# Editing a nanobody against a recombinase family protein from Bacilli

The target, a recombinase family protein from Bacilli, possibly a single domain: MIIAYARVSSTDQNVERQIEALKKHGAEKIFVEKKSGVSAIHREEFNHALSFVREGDFFMVEAIDRLGRNYGEVIQTVHTLKEKQVGLMVTSVPLLSEPIGDPL

The starting nanobody, numbered sequentially along its chain: EVQLLESGGGLVQPGGSLRLSCAASGRTSSITDMAWFRQAPGKERELVSEILIFGTTYYADSVKGRFTISRDNSKNTLYLQMNSLKPEDTAVYYCNADYDTDEISRDYWGQGTLVTVSS

All structures here, and the direction of every change in binding, are computed predictions that no measurement has confirmed.

## Step 1: F54Y/G55S

In the binder's CDR2, Phe54 lies against target Ile64, Asp65, Asn70, Tyr71 and Val74, while Gly55 just grazes Asp65. With F54Y/G55S, the model finds the nanobody less likely to bind. It cannot place the variant reliably, so contacts offer no explanation, and the starting design remains the incumbent.

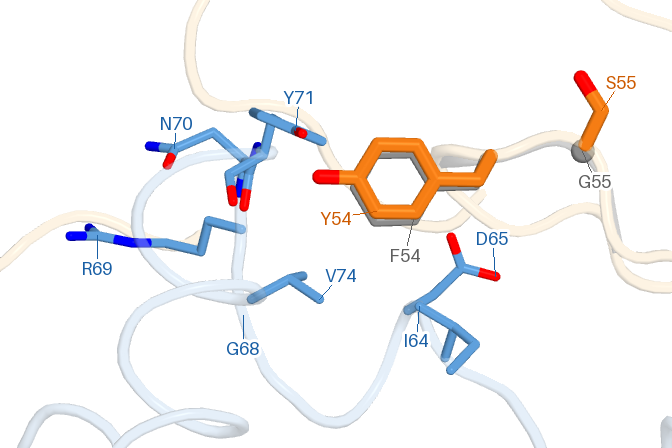
F54Y/G55S near target Asp65, Tyr71 and Val74, with old side chains gray, new ones orange and target residues blue. Throughout, dashed lines are the polar contacts of just the one model drawn; the text goes by what most predictions agree on, which may be fewer bonds.

## Step 2: L52Y/D107T

Binder Leu52, in CDR2, touches target Asp65; Asp107, in CDR3, rests on target Ser36 and pairs with its backbone. L52Y/D107T is more likely to bind, by the model, and becomes the incumbent.

Tyr52 reaches across target Glu62, Ala63, Asp65 and Arg66, hydrogen-bonding to Glu62. Thr107 keeps the backbone pairing, adds a hydrogen bond to Ser36 and meets target Lys35. Broader coverage plausibly helps, though either edit could be responsible.

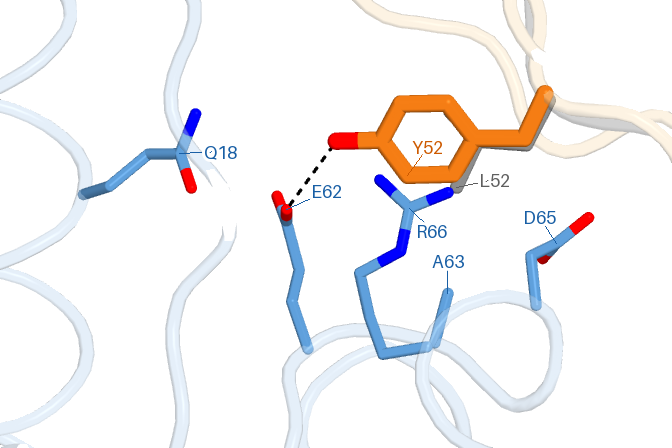
L52Y beside target Glu62, Ala63, Asp65 and Arg66.

## Step 3: F54I/S105Y

F54I replaces the ring beside target Ile64 and Tyr71, and S105Y changes a CDR3 serine whose backbone bonds to target Ala40. The model rates the pair far less likely to bind.

Ile54 loses target Ile64 and Asn70. Tyr105 gives up Ala40 for target Lys35 and Ser36, and neighboring CDR3 contacts disappear. Both sites may contribute.

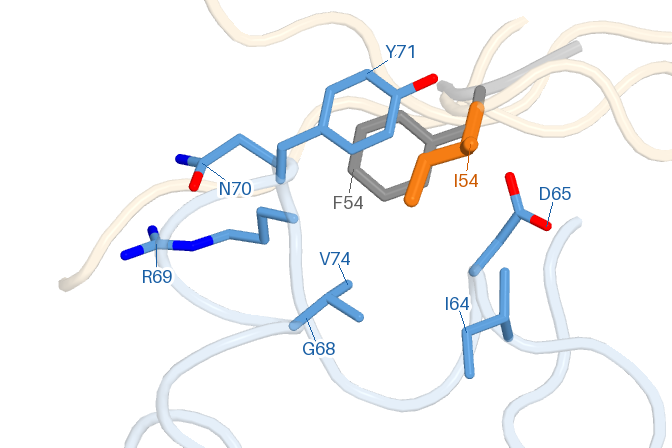
F54I near target Ile64, Asp65, Tyr71 and Val74.

## Step 4: Y52R/T101L

Binder Tyr52 covers target Glu62 through Arg66, and Thr101 in CDR3 makes backbone hydrogen bonds to target His42 and Arg69. Y52R/T101L leaves binding far less likely in the model.

Arg52 forms salt bridges with Glu62 and Asp65 but sits close to the like-charged Arg66, and Leu101 loses its hydrogen bonds. Repulsion, lost anchoring or both may outweigh the new ion pairs.

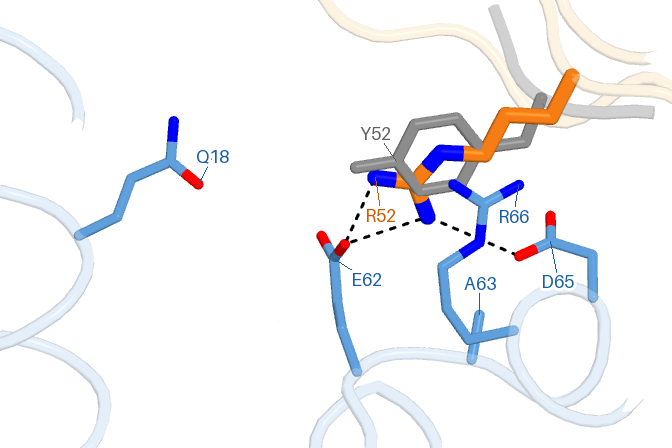
Y52R among target Glu62, Asp65 and Arg66.

## Step 5: E103Y/S105Y

Binder Glu103 and Ser105 pair backbone to backbone with target His42 and Ala40, respectively. By the model, E103Y/S105Y is less likely to bind.

The backbone partners become target Ser39 and Gly37, and binder Arg106 loses its own bond to Gly37. The bulky rings appear to shift CDR3 along the target loop.

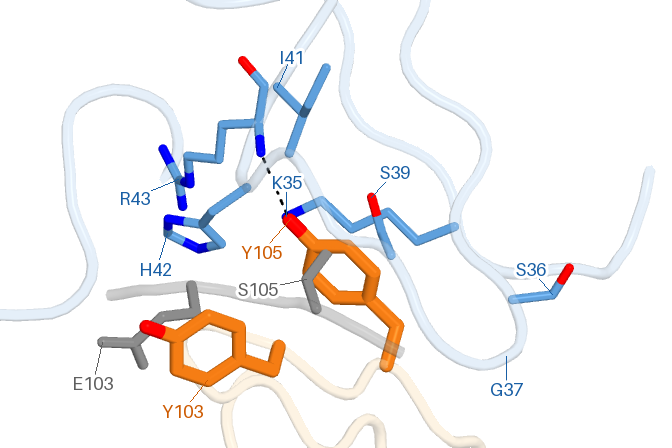
E103Y/S105Y along target Gly37, Ser39, His42 and Arg43.

## Step 6: D98E

Asp98, in the binder's CDR3, forms a salt bridge with target Lys35. Lengthening it with D98E makes the design more likely to bind, by the model, and this is the new incumbent.

Glu98 still touches Lys35 but pairs its charge with target Arg7, while binder Asp100 gains a salt bridge to target Arg43. The extra methylene probably positions the carboxylate better within this basic patch.

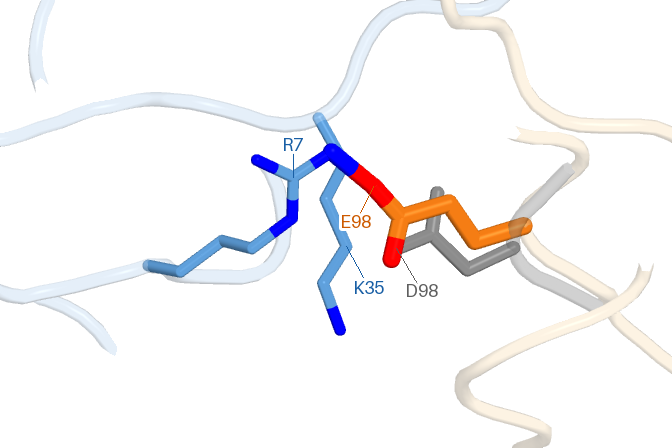
D98E with target Arg7 and Lys35.

## Step 7: F54L/T56H

F54L swaps the ring next to target Tyr71 and Val74 for leucine; T56H changes a CDR2 threonine resting on target Ala63. The modelled likelihood of binding is about the same, so the incumbent stays.

Leu54 keeps target Ile64, Asp65 and Tyr71 but loses Asn70 and Val74, and His56 adds a hydrogen bond to target Glu62. Gains and losses may cancel.

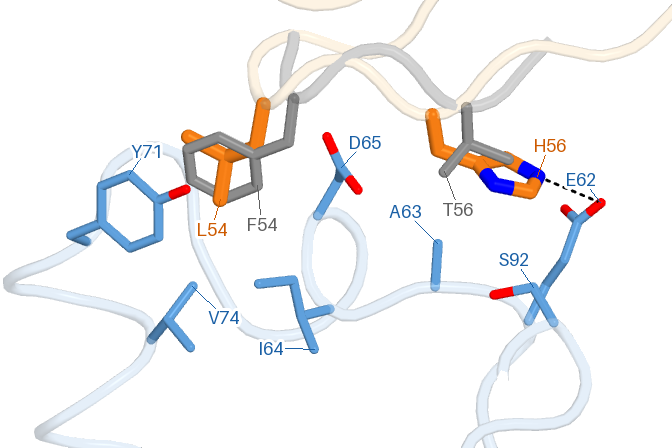
F54L/T56H near target Glu62, Ala63, Ile64 and Tyr71.

## Step 8: T32P

Binder Thr32, in CDR1, leans on target Arg69. The model judges T32P far less likely to bind and finds no dependable placement for it. Proline restricts the backbone and removes an amide hydrogen, so a distorted CDR1 is one possible cause.

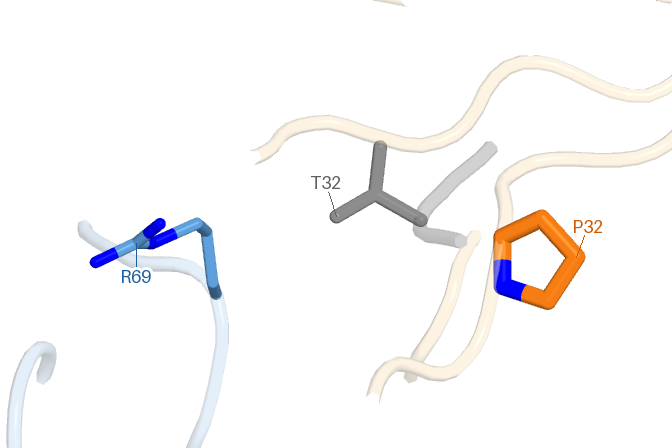
T32P beside target Arg69.

## Step 9: D100Q/T101D

Binder Asp100 forms a salt bridge with target Arg43 and, like Thr101, hydrogen-bonds to target His42 and Arg69. D100Q/T101D comes out about as likely to bind as the incumbent and is not kept.

Gln100 holds Arg43 by a neutral hydrogen bond, and Asp101 retains the backbone bonds. Moving the charge one position along seems tolerable.

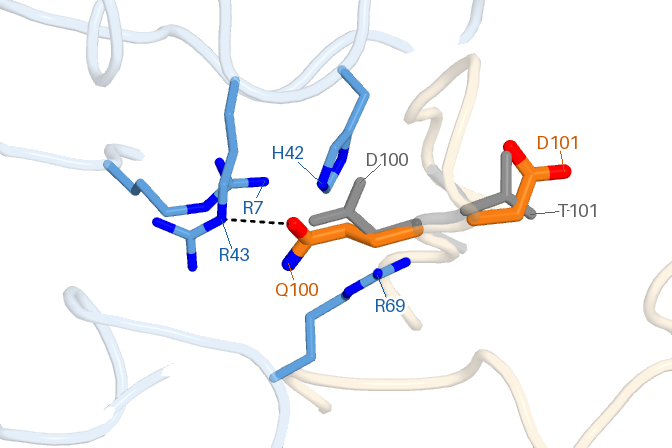
D100Q/T101D near target His42, Arg43 and Arg69.

## Step 10: T101D

Now T101D comes alone, at the threonine whose backbone engages target His42 and Arg69. This variant is less likely to bind, according to the model.

Those bonds persist, so the contacts do not explain the drop. Unlike in step 9, binder Asp100 remains, and consecutive acids from 100 to 103 may crowd too much charge together.

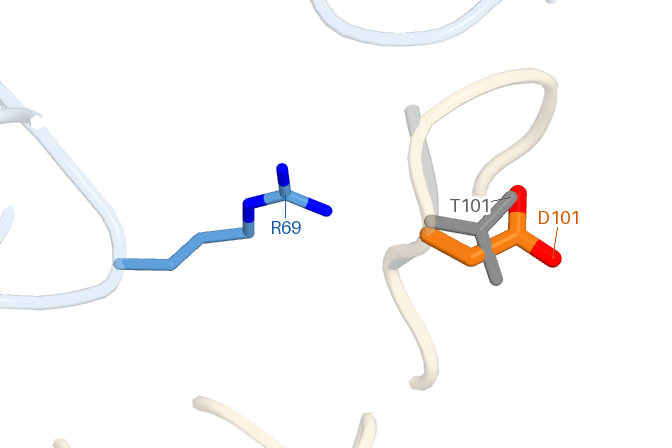
T101D beside target Arg69.

## Step 11: Y52A

Y52A removes the binder ring that spans target Glu62, Ala63, Asp65 and Arg66. Binding becomes far less likely, by the model.

Ala52 reaches only Asp65, and more distant contacts go too, including binder Asp100's salt bridge to target Arg43. The tyrosine appears to steady the wider interface.

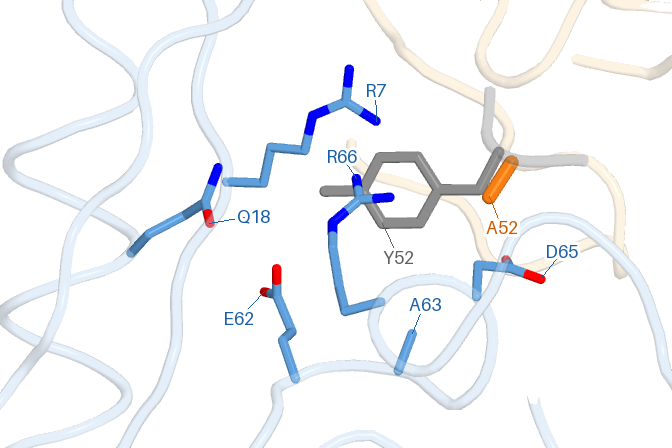
Y52A near target Glu62, Ala63, Asp65 and Arg66.

## Step 12: F54Y

F54Y alone adds a hydroxyl to the binder ring lying among target Ile64, Asn70, Tyr71 and Val74. In the model, that makes the nanobody far less likely to bind.

Tyr54 hydrogen-bonds to Tyr71's backbone, but its close packing shrinks to target Asp65. This largely nonpolar site probably cannot take the hydroxyl without displacing the ring, which may also bear on step 1.

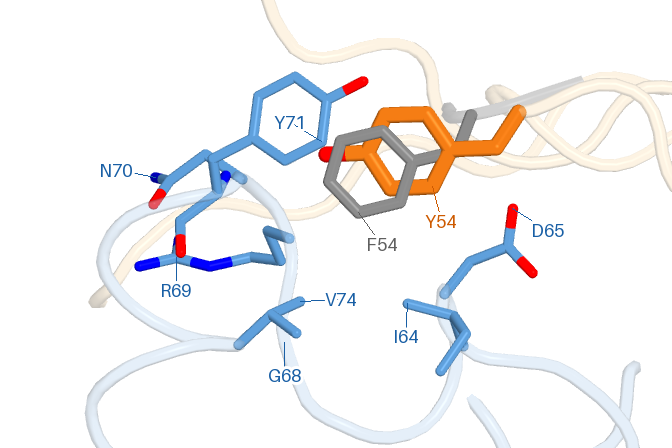
F54Y near target Ile64, Asp65, Tyr71 and Val74.

## Step 13: E50V/Y52W

Glu50, in the binder's CDR2, forms a salt bridge with target Lys35, and Tyr52 hydrogen-bonds to target Glu62. For E50V/Y52W the model predicts that binding is far less likely, and it settles on no trustworthy complex. Neither new side chain can accept a hydrogen bond or pair with the lysine, but their effects cannot be separated.

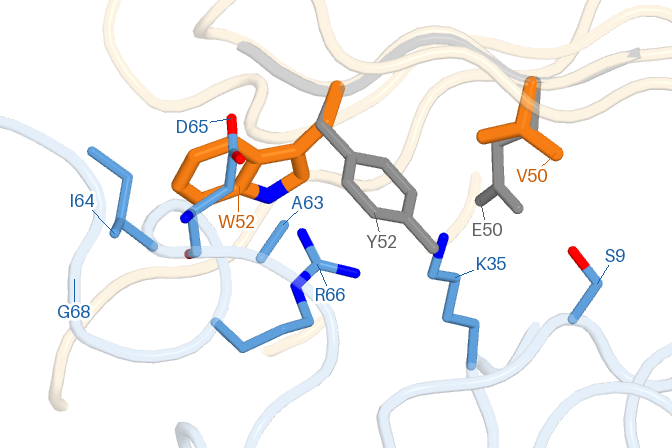
E50V/Y52W laid onto the earlier design's pose, near target Lys35, Asp65 and Arg66.

## Step 14: S105Y

S105Y now appears by itself, at the binder serine paired with target Ala40's backbone. It is far less likely to bind, by the model.

Tyr105 contacts target His42 and Arg43 instead, and binder Glu50 loses its salt bridge to target Lys35. Every Tyr105 variant so far has lost the Ala40 pairing, suggesting the ring is too large for that arrangement.

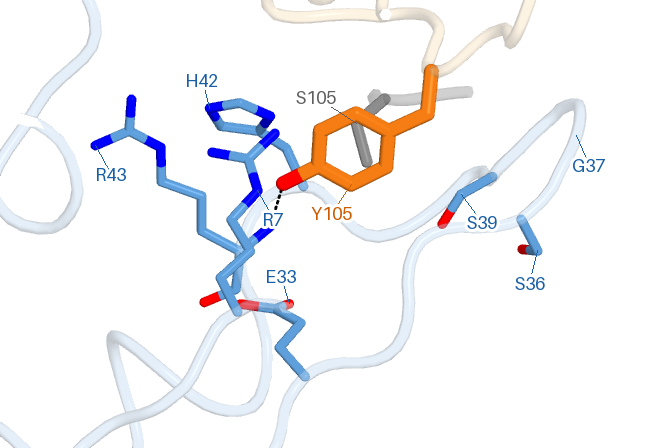
S105Y near target Ser39, His42 and Arg43.

## Step 15: Y52W/Y58F

Binder Tyr52 donates a hydrogen bond to target Glu62, and Tyr58, also in CDR2, lies against target Arg17. Y52W/Y58F lowers the modelled likelihood of binding.

Trp52 covers the same residues without the hydrogen bond, while Phe58 leaves Arg17 for Glu62. Either hydroxyl may matter. Since tryptophan can be accommodated here, suspicion for step 13 leans toward E50V.

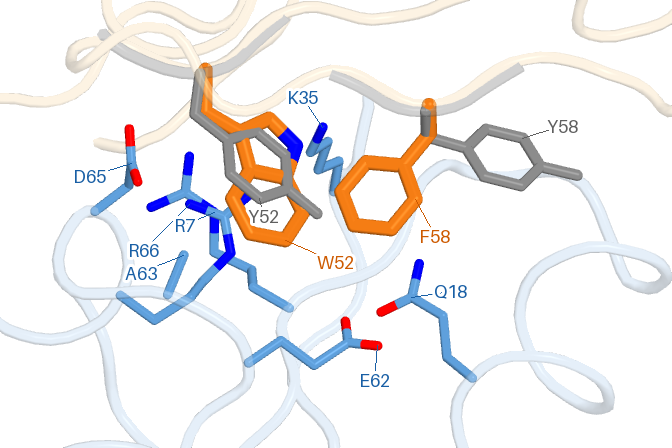
Y52W/Y58F near target Glu62, Ala63, Asp65 and Arg66.

## Step 16: F54L/D102N

Binder Phe54 sits against target Ile64 and Tyr71; Asp102, in CDR3, forms a salt bridge with target Arg69 but lies near the acidic Glu73. The model considers F54L/D102N less likely to bind.

Asn102 keeps only a hydrogen bond to Arg69, and Leu54 touches just target Asp65. Relieving the repulsion apparently does not repay these losses.

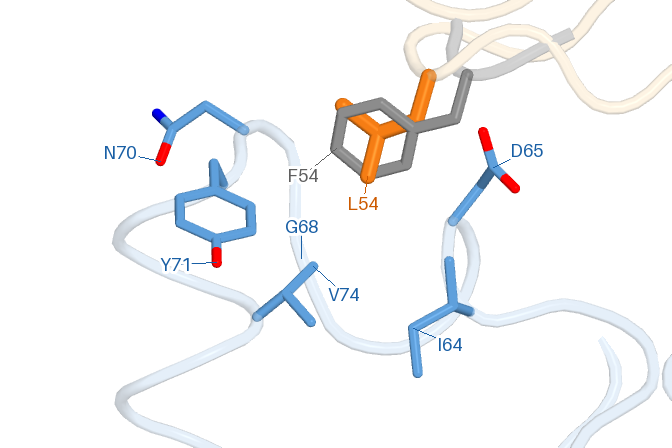
F54L near target Ile64, Asp65 and Tyr71.

## Step 17: E50G/E98Y

Binder Glu50 and Glu98 pair with target Lys35 and Arg7, respectively. With E50G/E98Y, binding is far less likely by the model, which yields no reliable docking. Removing both acids plausibly leaves the basic patch uncompensated, although glycine's flexibility or tyrosine's bulk could contribute.

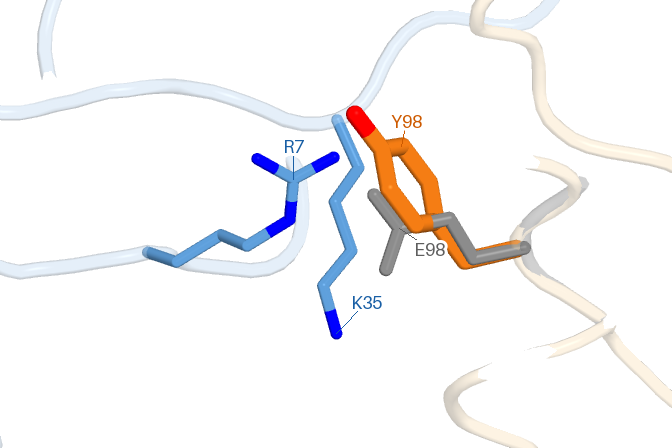
E98Y laid onto the earlier design's pose, with target Arg7 and Lys35.

## Step 18: I53V/F54L

The binder's Ile53 and Phe54 both make backbone hydrogen bonds to target Asp65, with Phe54 also reaching Tyr71 and Val74. I53V/F54L is more likely to bind, by the model, and takes over as incumbent.

Val53 trades its hydrogen bond for contact with target Asp65 and Arg69. Leu54 fits against target Ile64, Asp65, Asn70 and Tyr71, and binder Gly55 gains a backbone bond to Asp65. Leucine brought no gain with its earlier partners, so the smaller side chains may seat the loop better together; valine was never tried alone.

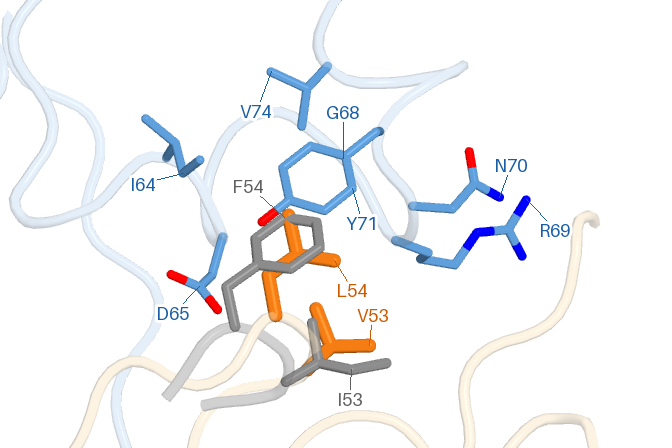
I53V/F54L near target Ile64, Asp65, Arg69 and Tyr71.

## The design with L52Y/I53V/F54L/D98E/D107T

This is the best design of the run, with a confidently predicted interface, and the model finds it far more likely to bind than the starting nanobody.

Its sequence: EVQLLESGGGLVQPGGSLRLSCAASGRTSSITDMAWFRQAPGKERELVSEIYVLGTTYYADSVKGRFTISRDNSKNTLYLQMNSLKPEDTAVYYCNAEYDTDEISRTYWGQGTLVTVSS

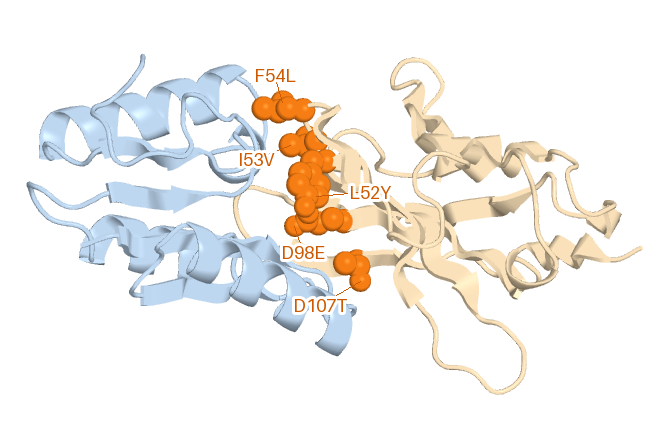
The final complex, with the target pale blue, the binder pale orange and side chains that differ from the start as orange spheres.

## What this target wants

Around target Glu62 to Arg66, the predictions favor tyrosine at binder position 52, offering both a broad ring and a hydrogen bond. Position 54 wants a nonpolar side chain against target Ile64 and Tyr71: phenylalanine, or leucine with Val53, while the CDR2 backbone holds target Asp65. Binder Tyr58 is worth keeping against target Arg17.

For the target's basic residues, they favor well-placed binder acids: Asp33 and Glu50 at Lys35, Glu98 at Arg7, and Asp102 at Arg69. Asp100 pairs with target Arg43, though glutamine serves when the charge moves to 101. Binder Thr101, Glu103, Ser105 and Thr107 hold the target loop from Ser36 to His42, mostly through backbone bonds.

The predictions argue against tyrosine at binder positions 54 or 105, alanine at 52, proline at 32 and an additional acid at 101. Less certainly, since these edits came in pairs, they also discourage arginine at 52 and removing the acid at 50.